Substitutions in a minibinder against a lipoyl-binding domain

The target is a lipoyl-binding domain-containing protein from Carnobacteriaceae, possibly a single domain of a longer chain. Its site consists of strands and adjoining loops, where hydrophobic side chains lie among charged ones. The second and third helices of a 94-residue minibinder face this surface. Every structure and effect on binding described here is a model's prediction, not a measurement.

Target sequence: MTIRYSDNGLWVQKAGNEYTLGLSIKGQDDLGEVMFVDLTDTAATIEKNETLIGVEAAKAVTELTAPFAGKLVRKNEGLSENPEALNSTNYSENWIAVLSNVDETEFNALSEKEPQIG

Starting binder: DEEYLESINIEEDDSFEEAYEKAKAAHRFVAKRMFKVFRKNKNDPEKYEELFKLQQKTVDVVRKMKAAENPEELKEVIREFKEVFRELIRIENR

Structure prediction before any mutation:
């Protein structure tokens, strides 16, 4: 099971043909405490840089976008009622979406090392 | 709209849980609009700075909500969310 990191603060975990995206520790540090998540209606096919969710946090109000294209398998629907899940360091809690039909070259271009905090 | 938010009030017979749900509803209403106004004004540095200051106040109100121990504290939280929303609309309309 392989994990990599996007420049915009996501961890990405490959398991078979599925790629799970979540908020990395670097992403959490950049945003500060998350207070609200806007679960955007997401098309079945996701383009690179398409919005996955809107986030309101202590340091930023922004959109978290897909680092690559893919087919939406599922989203963490609980984030709307429990945005504090994004503040957890547990990947089973801070995940955002699962994509399939991802170009593995795009995944392999992501960093194997989590960026430094600060 | 603003009319919905103004209708959110803690009643004398509300339990703490009922009052807390009302405060959460007020927060969610403000937060949805805040996100939209931020997005529309990301290329206006002066408005963006005003919005960021308002968001910092909103963060403080959310922290008060989470720390609240009685309905009276939540009544104040709701009043503060209503103030945030009014300022948000003033910024949006300039």

All substitutions are in the binder. Each variant is built on and compared with the current lead, which is initially the starting design.

What does His27Lys do, given that this second-helix histidine packs against target Met35?

Result: It is predicted to diminish binding and is dropped. Lysine only grazes Met35, although binder Phe35 gains contact with target Val61. A flexible, charged chain probably covers the methionine less well than a flat ring.

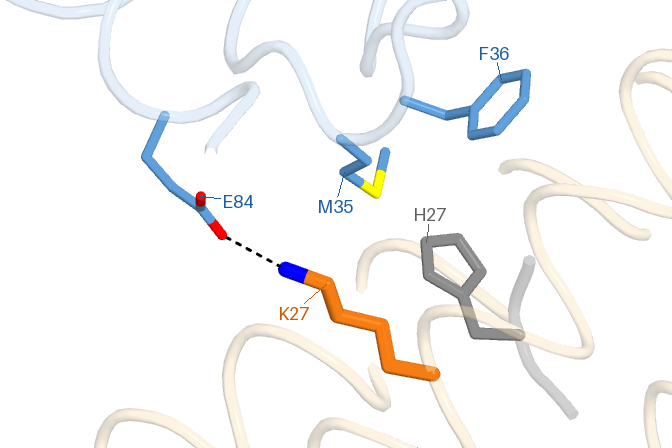
His27Lys beside target Met35, Phe36 and Glu84, with the old side chain gray, the new one orange and target residues blue. Each close-up shows one of several predicted models, with close polar atoms joined by dashes; the text follows the consensus of the predictions, so the two can differ.

How does Arg28Asn + Phe52Trp + Gln55Ile fare? Arg28, in the second helix, brushes target Phe36, Ser80 and Glu81. In the third helix, Phe52 rests on target Lys59, while Gln55 hydrogen-bonds to the backbone of target Ala57 and packs on Val61.

Result: The variant underperforms in silico. Asn28 skims target Phe36, Trp52 covers Lys59 and Ala60, and Ile55 lies against Glu56 and Val61. Isoleucine's side chain cannot hydrogen-bond to Ala57, a plausible cost, though no substitution is isolated.

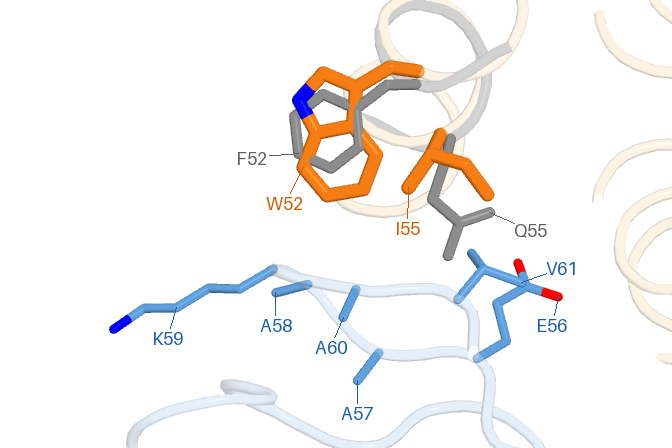
Gln55Ile and Phe52Trp with target residues Glu56 through Val61.

Ala31, in the second helix, sits against target Phe36. What follows from Ala31Arg?

Result: Predicted binding falls sharply, and the model cannot place the binder reliably. There are no new contacts to trust, but a long, charged side chain probably does not fit where a methyl group meets the ring.

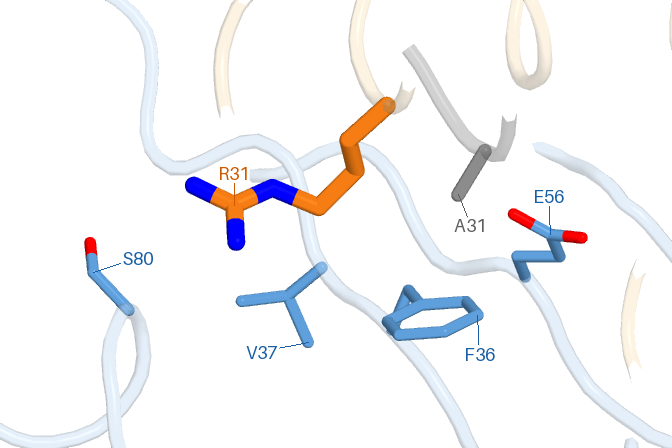
Ala31Arg near target Phe36, Val37, Glu56 and Ser80.

What about Arg28Phe + Phe35Leu + Phe38Gln, all in the second helix? Arg28 has only glancing contacts. Phe35 packs on target Gly54 and Glu63 and has a backbone hydrogen bond with Glu56, while Phe38 rests on target Val61.

Result: The variant draws roughly level in silico, so the current lead stays. Phe28 packs on target Phe36 and Pro83, Leu35 on Gly54 and Val61, and Gln38 on Val61. New hydrogen bonds from binder Lys24 and His27 may offset packing lost by binder Met34 and Phe52.

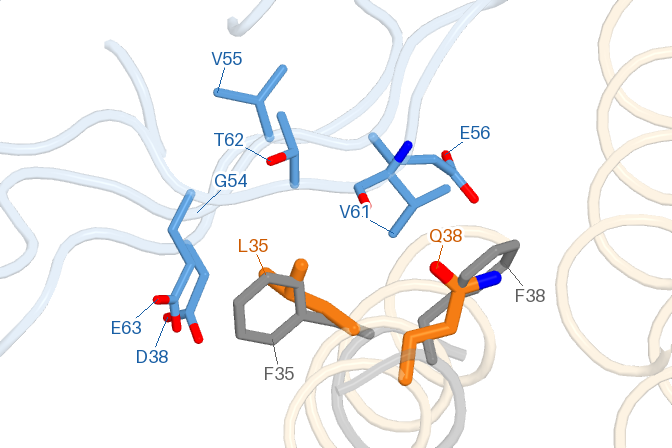
Phe35Leu and Phe38Gln with target Asp38, Gly54 to Glu56, and Val61 to Glu63.

Arg63, in the third helix, forms a salt bridge with target Glu33. What is the effect of Arg63Tyr?

Result: It is predicted to boost binding and becomes the current lead. Tyrosine hydrogen-bonds to target Glu33 and packs against both Glu33 and Met35. The likely advantage is that it keeps a polar link while its ring covers hydrophobic surface.

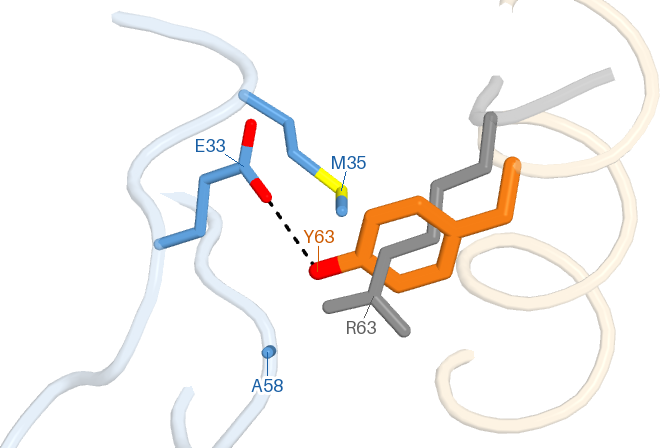
Arg63Tyr with target Glu33, Met35 and Ala58.

How does Ala31Leu + Phe35Val + Phe38Tyr compare? Ala31 touches target Phe36, and Phe38 touches target Val61. Phe35 now spreads over target Asp38, Gly54, Glu56 and Glu63, keeping its backbone hydrogen bond.

Result: This combination underperforms severely in silico, with no dependable binding geometry. Crowding at position 31 would match the arginine result, but the other substitutions could also be responsible.

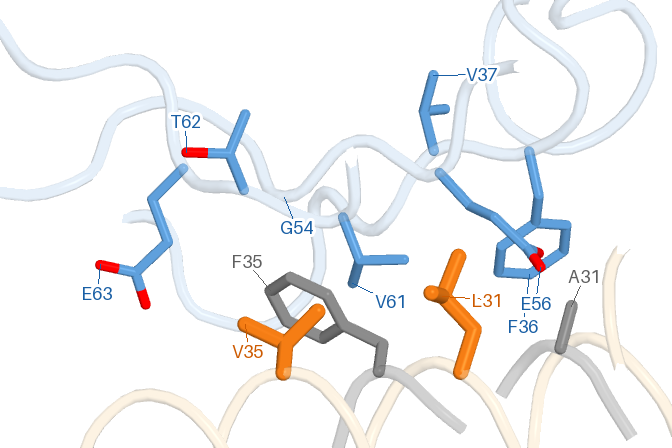
Phe35Val and Ala31Leu near target Phe36, Gly54, Glu56, Val61 and Glu63.

In the current lead, Arg28 forms a salt bridge with target Glu81. What happens with Arg28Ala?

Result: It is predicted to diminish binding greatly. Alanine touches target Phe36, and the bridge is gone. Contacts with target Glu56 also rearrange: binder His27 and Gln55 gain them, while Met34 loses its packing and Phe35 its backbone hydrogen bond. The cost may therefore extend beyond position 28.

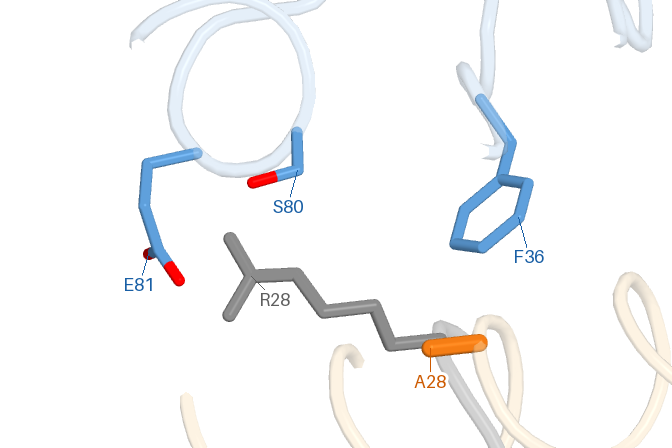
Arg28Ala with target Phe36, Ser80 and Glu81.

What comes of Arg28Ile + Phe35Thr + Val59Ala? Arg28 pairs with target Glu81, Phe35 covers the strand surface around target Gly54, and third-helix Val59 packs on target Met35 and Ala58.

Result: The variant heavily underperforms the current lead in silico. Ile28 reaches target Phe36, but Thr35 only brushes Phe36 and Val61, and Ala59 keeps Met35 without Ala58. Binder Met34, Phe52 and Tyr63 also lose packing. Shrinking two hydrophobic residues probably leaves the interface underfilled, though the causes cannot be separated.

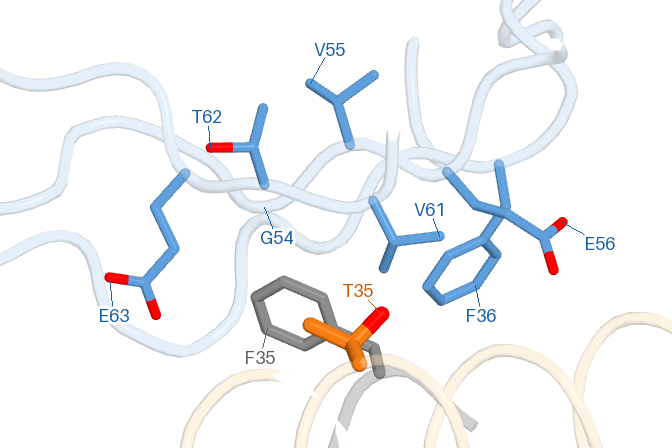
Phe35Thr with target Phe36, Gly54 to Glu56, and Val61 to Glu63.

How does Arg28Leu behave in place of the same arginine, the partner of target Glu81?

Result: It outperforms in silico and is carried forward. Leucine packs on target Phe36, while binder Phe38 gains contact with target Thr62 and binder Arg39 pairs with target Asp38. The Glu81 bridge thus appears dispensable, and its loss cannot alone explain the alanine result. Leucine may cover the aromatic ring better in this setting.

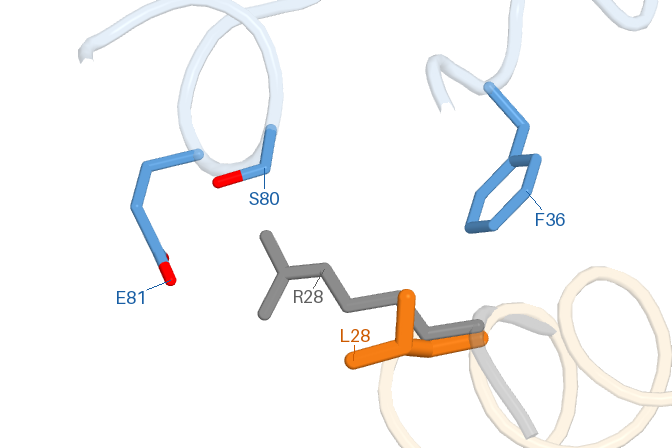
Arg28Leu with target Phe36, Ser80 and Glu81.

Thr58, in the third helix, has no consistent contact with the target. What does Thr58Leu do?

Result: A large drop in binding is predicted. Leucine merely grazes target Glu56. Despite some gains elsewhere, binder Leu28 loses target Phe36, Phe38 loses target Thr62, and Arg39 replaces Lys42 as the binder's partner for target Glu63. The added bulk may shift how the helices sit.

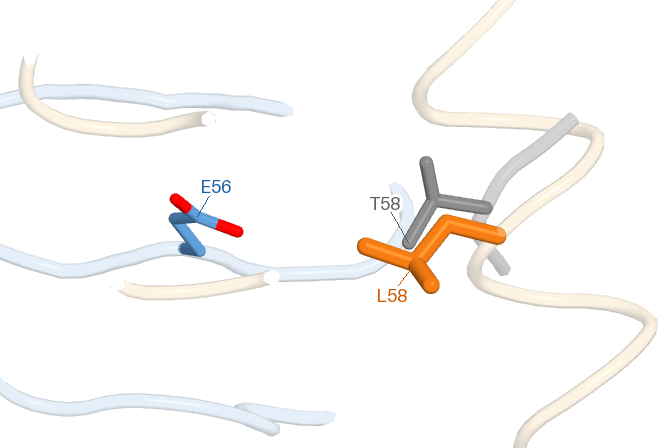
Thr58Leu beside target Glu56.

Gln55 still hydrogen-bonds to the backbone of target Ala57 and packs on Val61. What is the effect of Gln55His?

Result: Predicted binding is essentially unchanged, and the substitution is not adopted. Histidine reproduces both interactions, suggesting that either polar side chain can do the job. Elsewhere, binder Phe35 gains target Val61, while binder Phe38 and Lys42 each lose a contact.

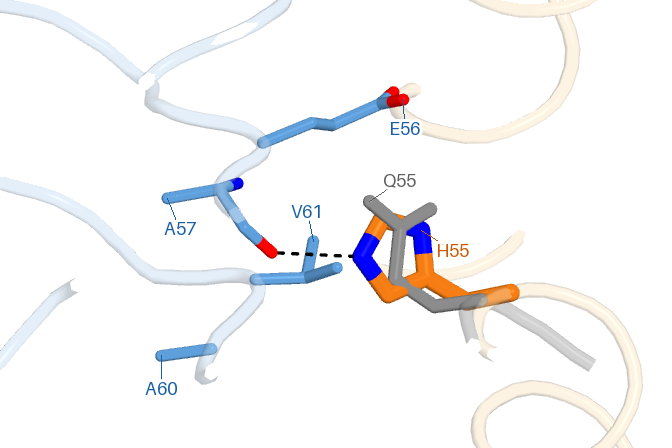
Gln55His with target Glu56, Ala57, Ala60 and Val61.

What happens with Leu28Ala + Phe35Ile + Gln55His? Leu28 rests on target Phe36, and Gln55 engages target Ala57 and Val61. Phe35 packs on target Asp38, Gly54 and Glu63, with a backbone hydrogen bond to Glu56.

Result: The combination is predicted to boost binding, and all three substitutions enter the current lead. Ala28 still touches target Phe36, and Ile35 nestles among Phe36, Gly54, Val55 and Val61. His55 keeps the Ala57 bond and joins binder His27 and Ala31 in new packing on target Glu56, though Met34 loses its own.

Isoleucine may suit this nonpolar patch, but it is not tested alone. Histidine was neutral by itself, and alanine at 28 did badly earlier, so context seems to matter in ways the contacts do not fully explain.

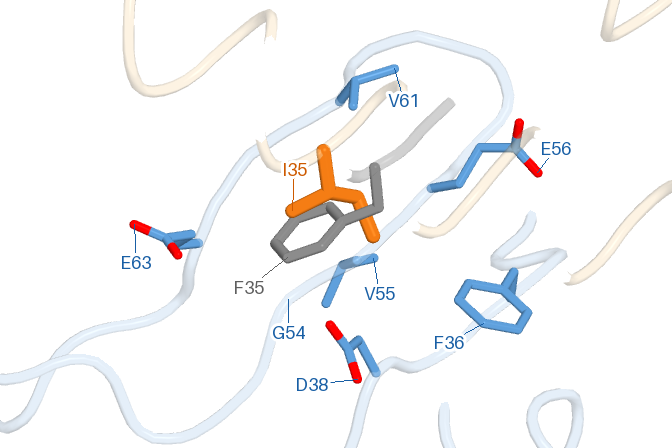
Phe35Ile with target Phe36, Asp38, Gly54 to Glu56, Val61 and Glu63.

How does Ala28Met + Lys32Ala + Lys66Leu fare? In the second helix, Ala28 touches target Phe36, and Lys32 lies along Phe36 and Asp38. In the third, Lys66 forms a salt bridge with target Glu33.

Result: It underperforms in silico. Met28 and Ala32 both touch target Phe36, but the Asp38 contact goes, Leu66 finds no lasting partner, and binder Tyr63 stops packing on target Glu33. Removing two positive charges beside acidic residues is a plausible cause, though neither change is isolated.

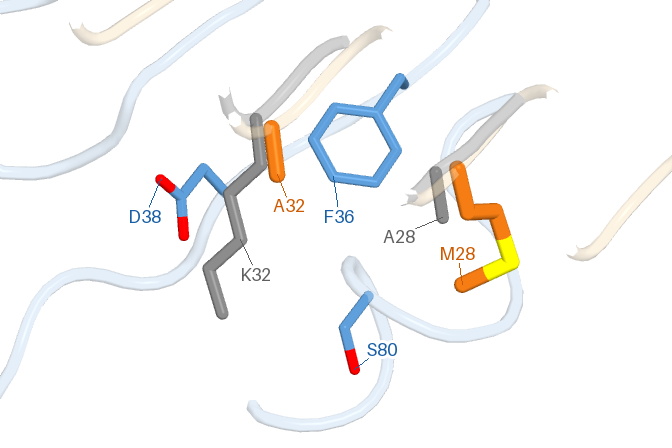
Lys32Ala and Ala28Met with target Phe36, Asp38 and Ser80.

Ile35 packs on target Phe36, Gly54, Val55 and Val61. What follows from Ile35Lys?

Result: It is predicted to diminish binding substantially. Lysine leaves that patch to form salt bridges with target Asp38 and Asp41, and binder Ala31 loses target Glu56. The ion pairs apparently cannot repay the lost hydrophobic packing.

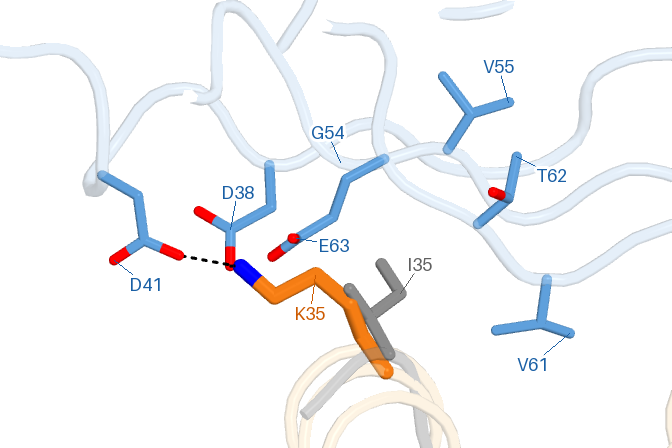
Ile35Lys with target Asp38, Asp41, Gly54, Val55, and Val61 to Glu63.

And what does Ile35Pro do at the same patch around target Gly54 and Val55?

Result: In silico, it underperforms by a wide margin. Proline retains only target Val61, and binder His55 loses target Glu56, although His27 gains target Phe36. Proline probably fills too little space and, lacking a backbone NH, may also disturb the helix.

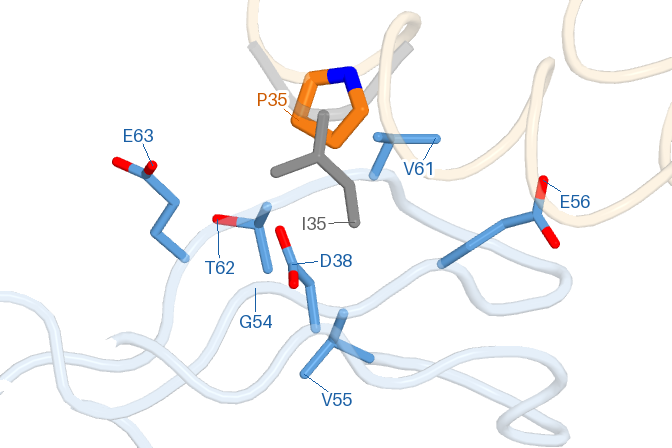
Ile35Pro with target Asp38, Gly54 to Glu56, and Val61 to Glu63.

What about Met34Gly + Lys36Arg + Val59Ile? In the second helix, Met34 packs on target Val61, and Lys36 has no regular target partner. Val59 rests on target Met35 and Ala58.

Result: Little change is predicted, and the current lead stands. Gly34 hardly reaches target Val61, Arg36 remains unengaged, and Ile59 keeps valine's contacts. Binder His27 loses its packing on target Glu56. These positions may be tolerant, or small gains and losses may cancel.

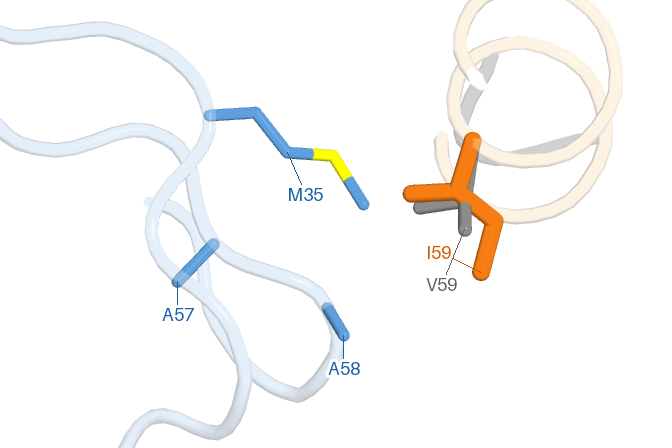
Val59Ile with target Met35, Ala57 and Ala58.

The best design overall differs from the start by Arg28Ala + Phe35Ile + Gln55His + Arg63Tyr. It far outperforms the starting binder in silico, and its interface is modelled with confidence.

Final binder: DEEYLESINIEEDDSFEEAYEKAKAAHAFVAKRMIKVFRKNKNDPEKYEELFKLHQKTVDVVYKMKAAENPEELKEVIREFKEVFRELIRIENR

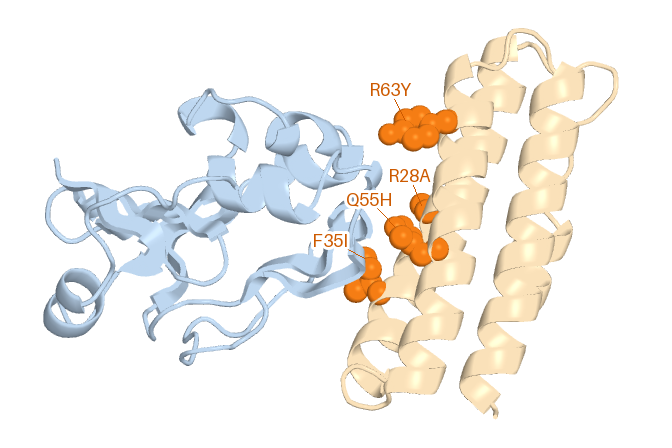
The whole final complex, with the target pale blue, the binder pale orange and side chains that differ from the start as orange spheres.

The predictions favor a binder that covers the target's hydrophobic strand surface with well-fitted side chains. Binder position 35 is best served by a sizeable nonpolar residue, such as isoleucine against target Phe36, Gly54, Val55 and Val61. Target Phe36 is also met by a small residue at 31 and a nonpolar one at 28, where the preferred size depends on context. Target Met35 is covered by His27, Val59, Val62 and Tyr63, while binder Phe38 rests on target Val61 and Phe52 on target Lys59.

Among polar contacts, the predictions favor tyrosine at 63 for target Glu33 and glutamine or histidine at 55 for the backbone of target Ala57. The best design also keeps His27 bonded to target Glu56, and Lys32, Arg39 and Lys66 beside target Asp38, Glu63 and Glu33, respectively. The predictions argue against bulk at 31, leucine at 58, lysine at 27, and lysine or proline at 35, even where the change brings new salt bridges.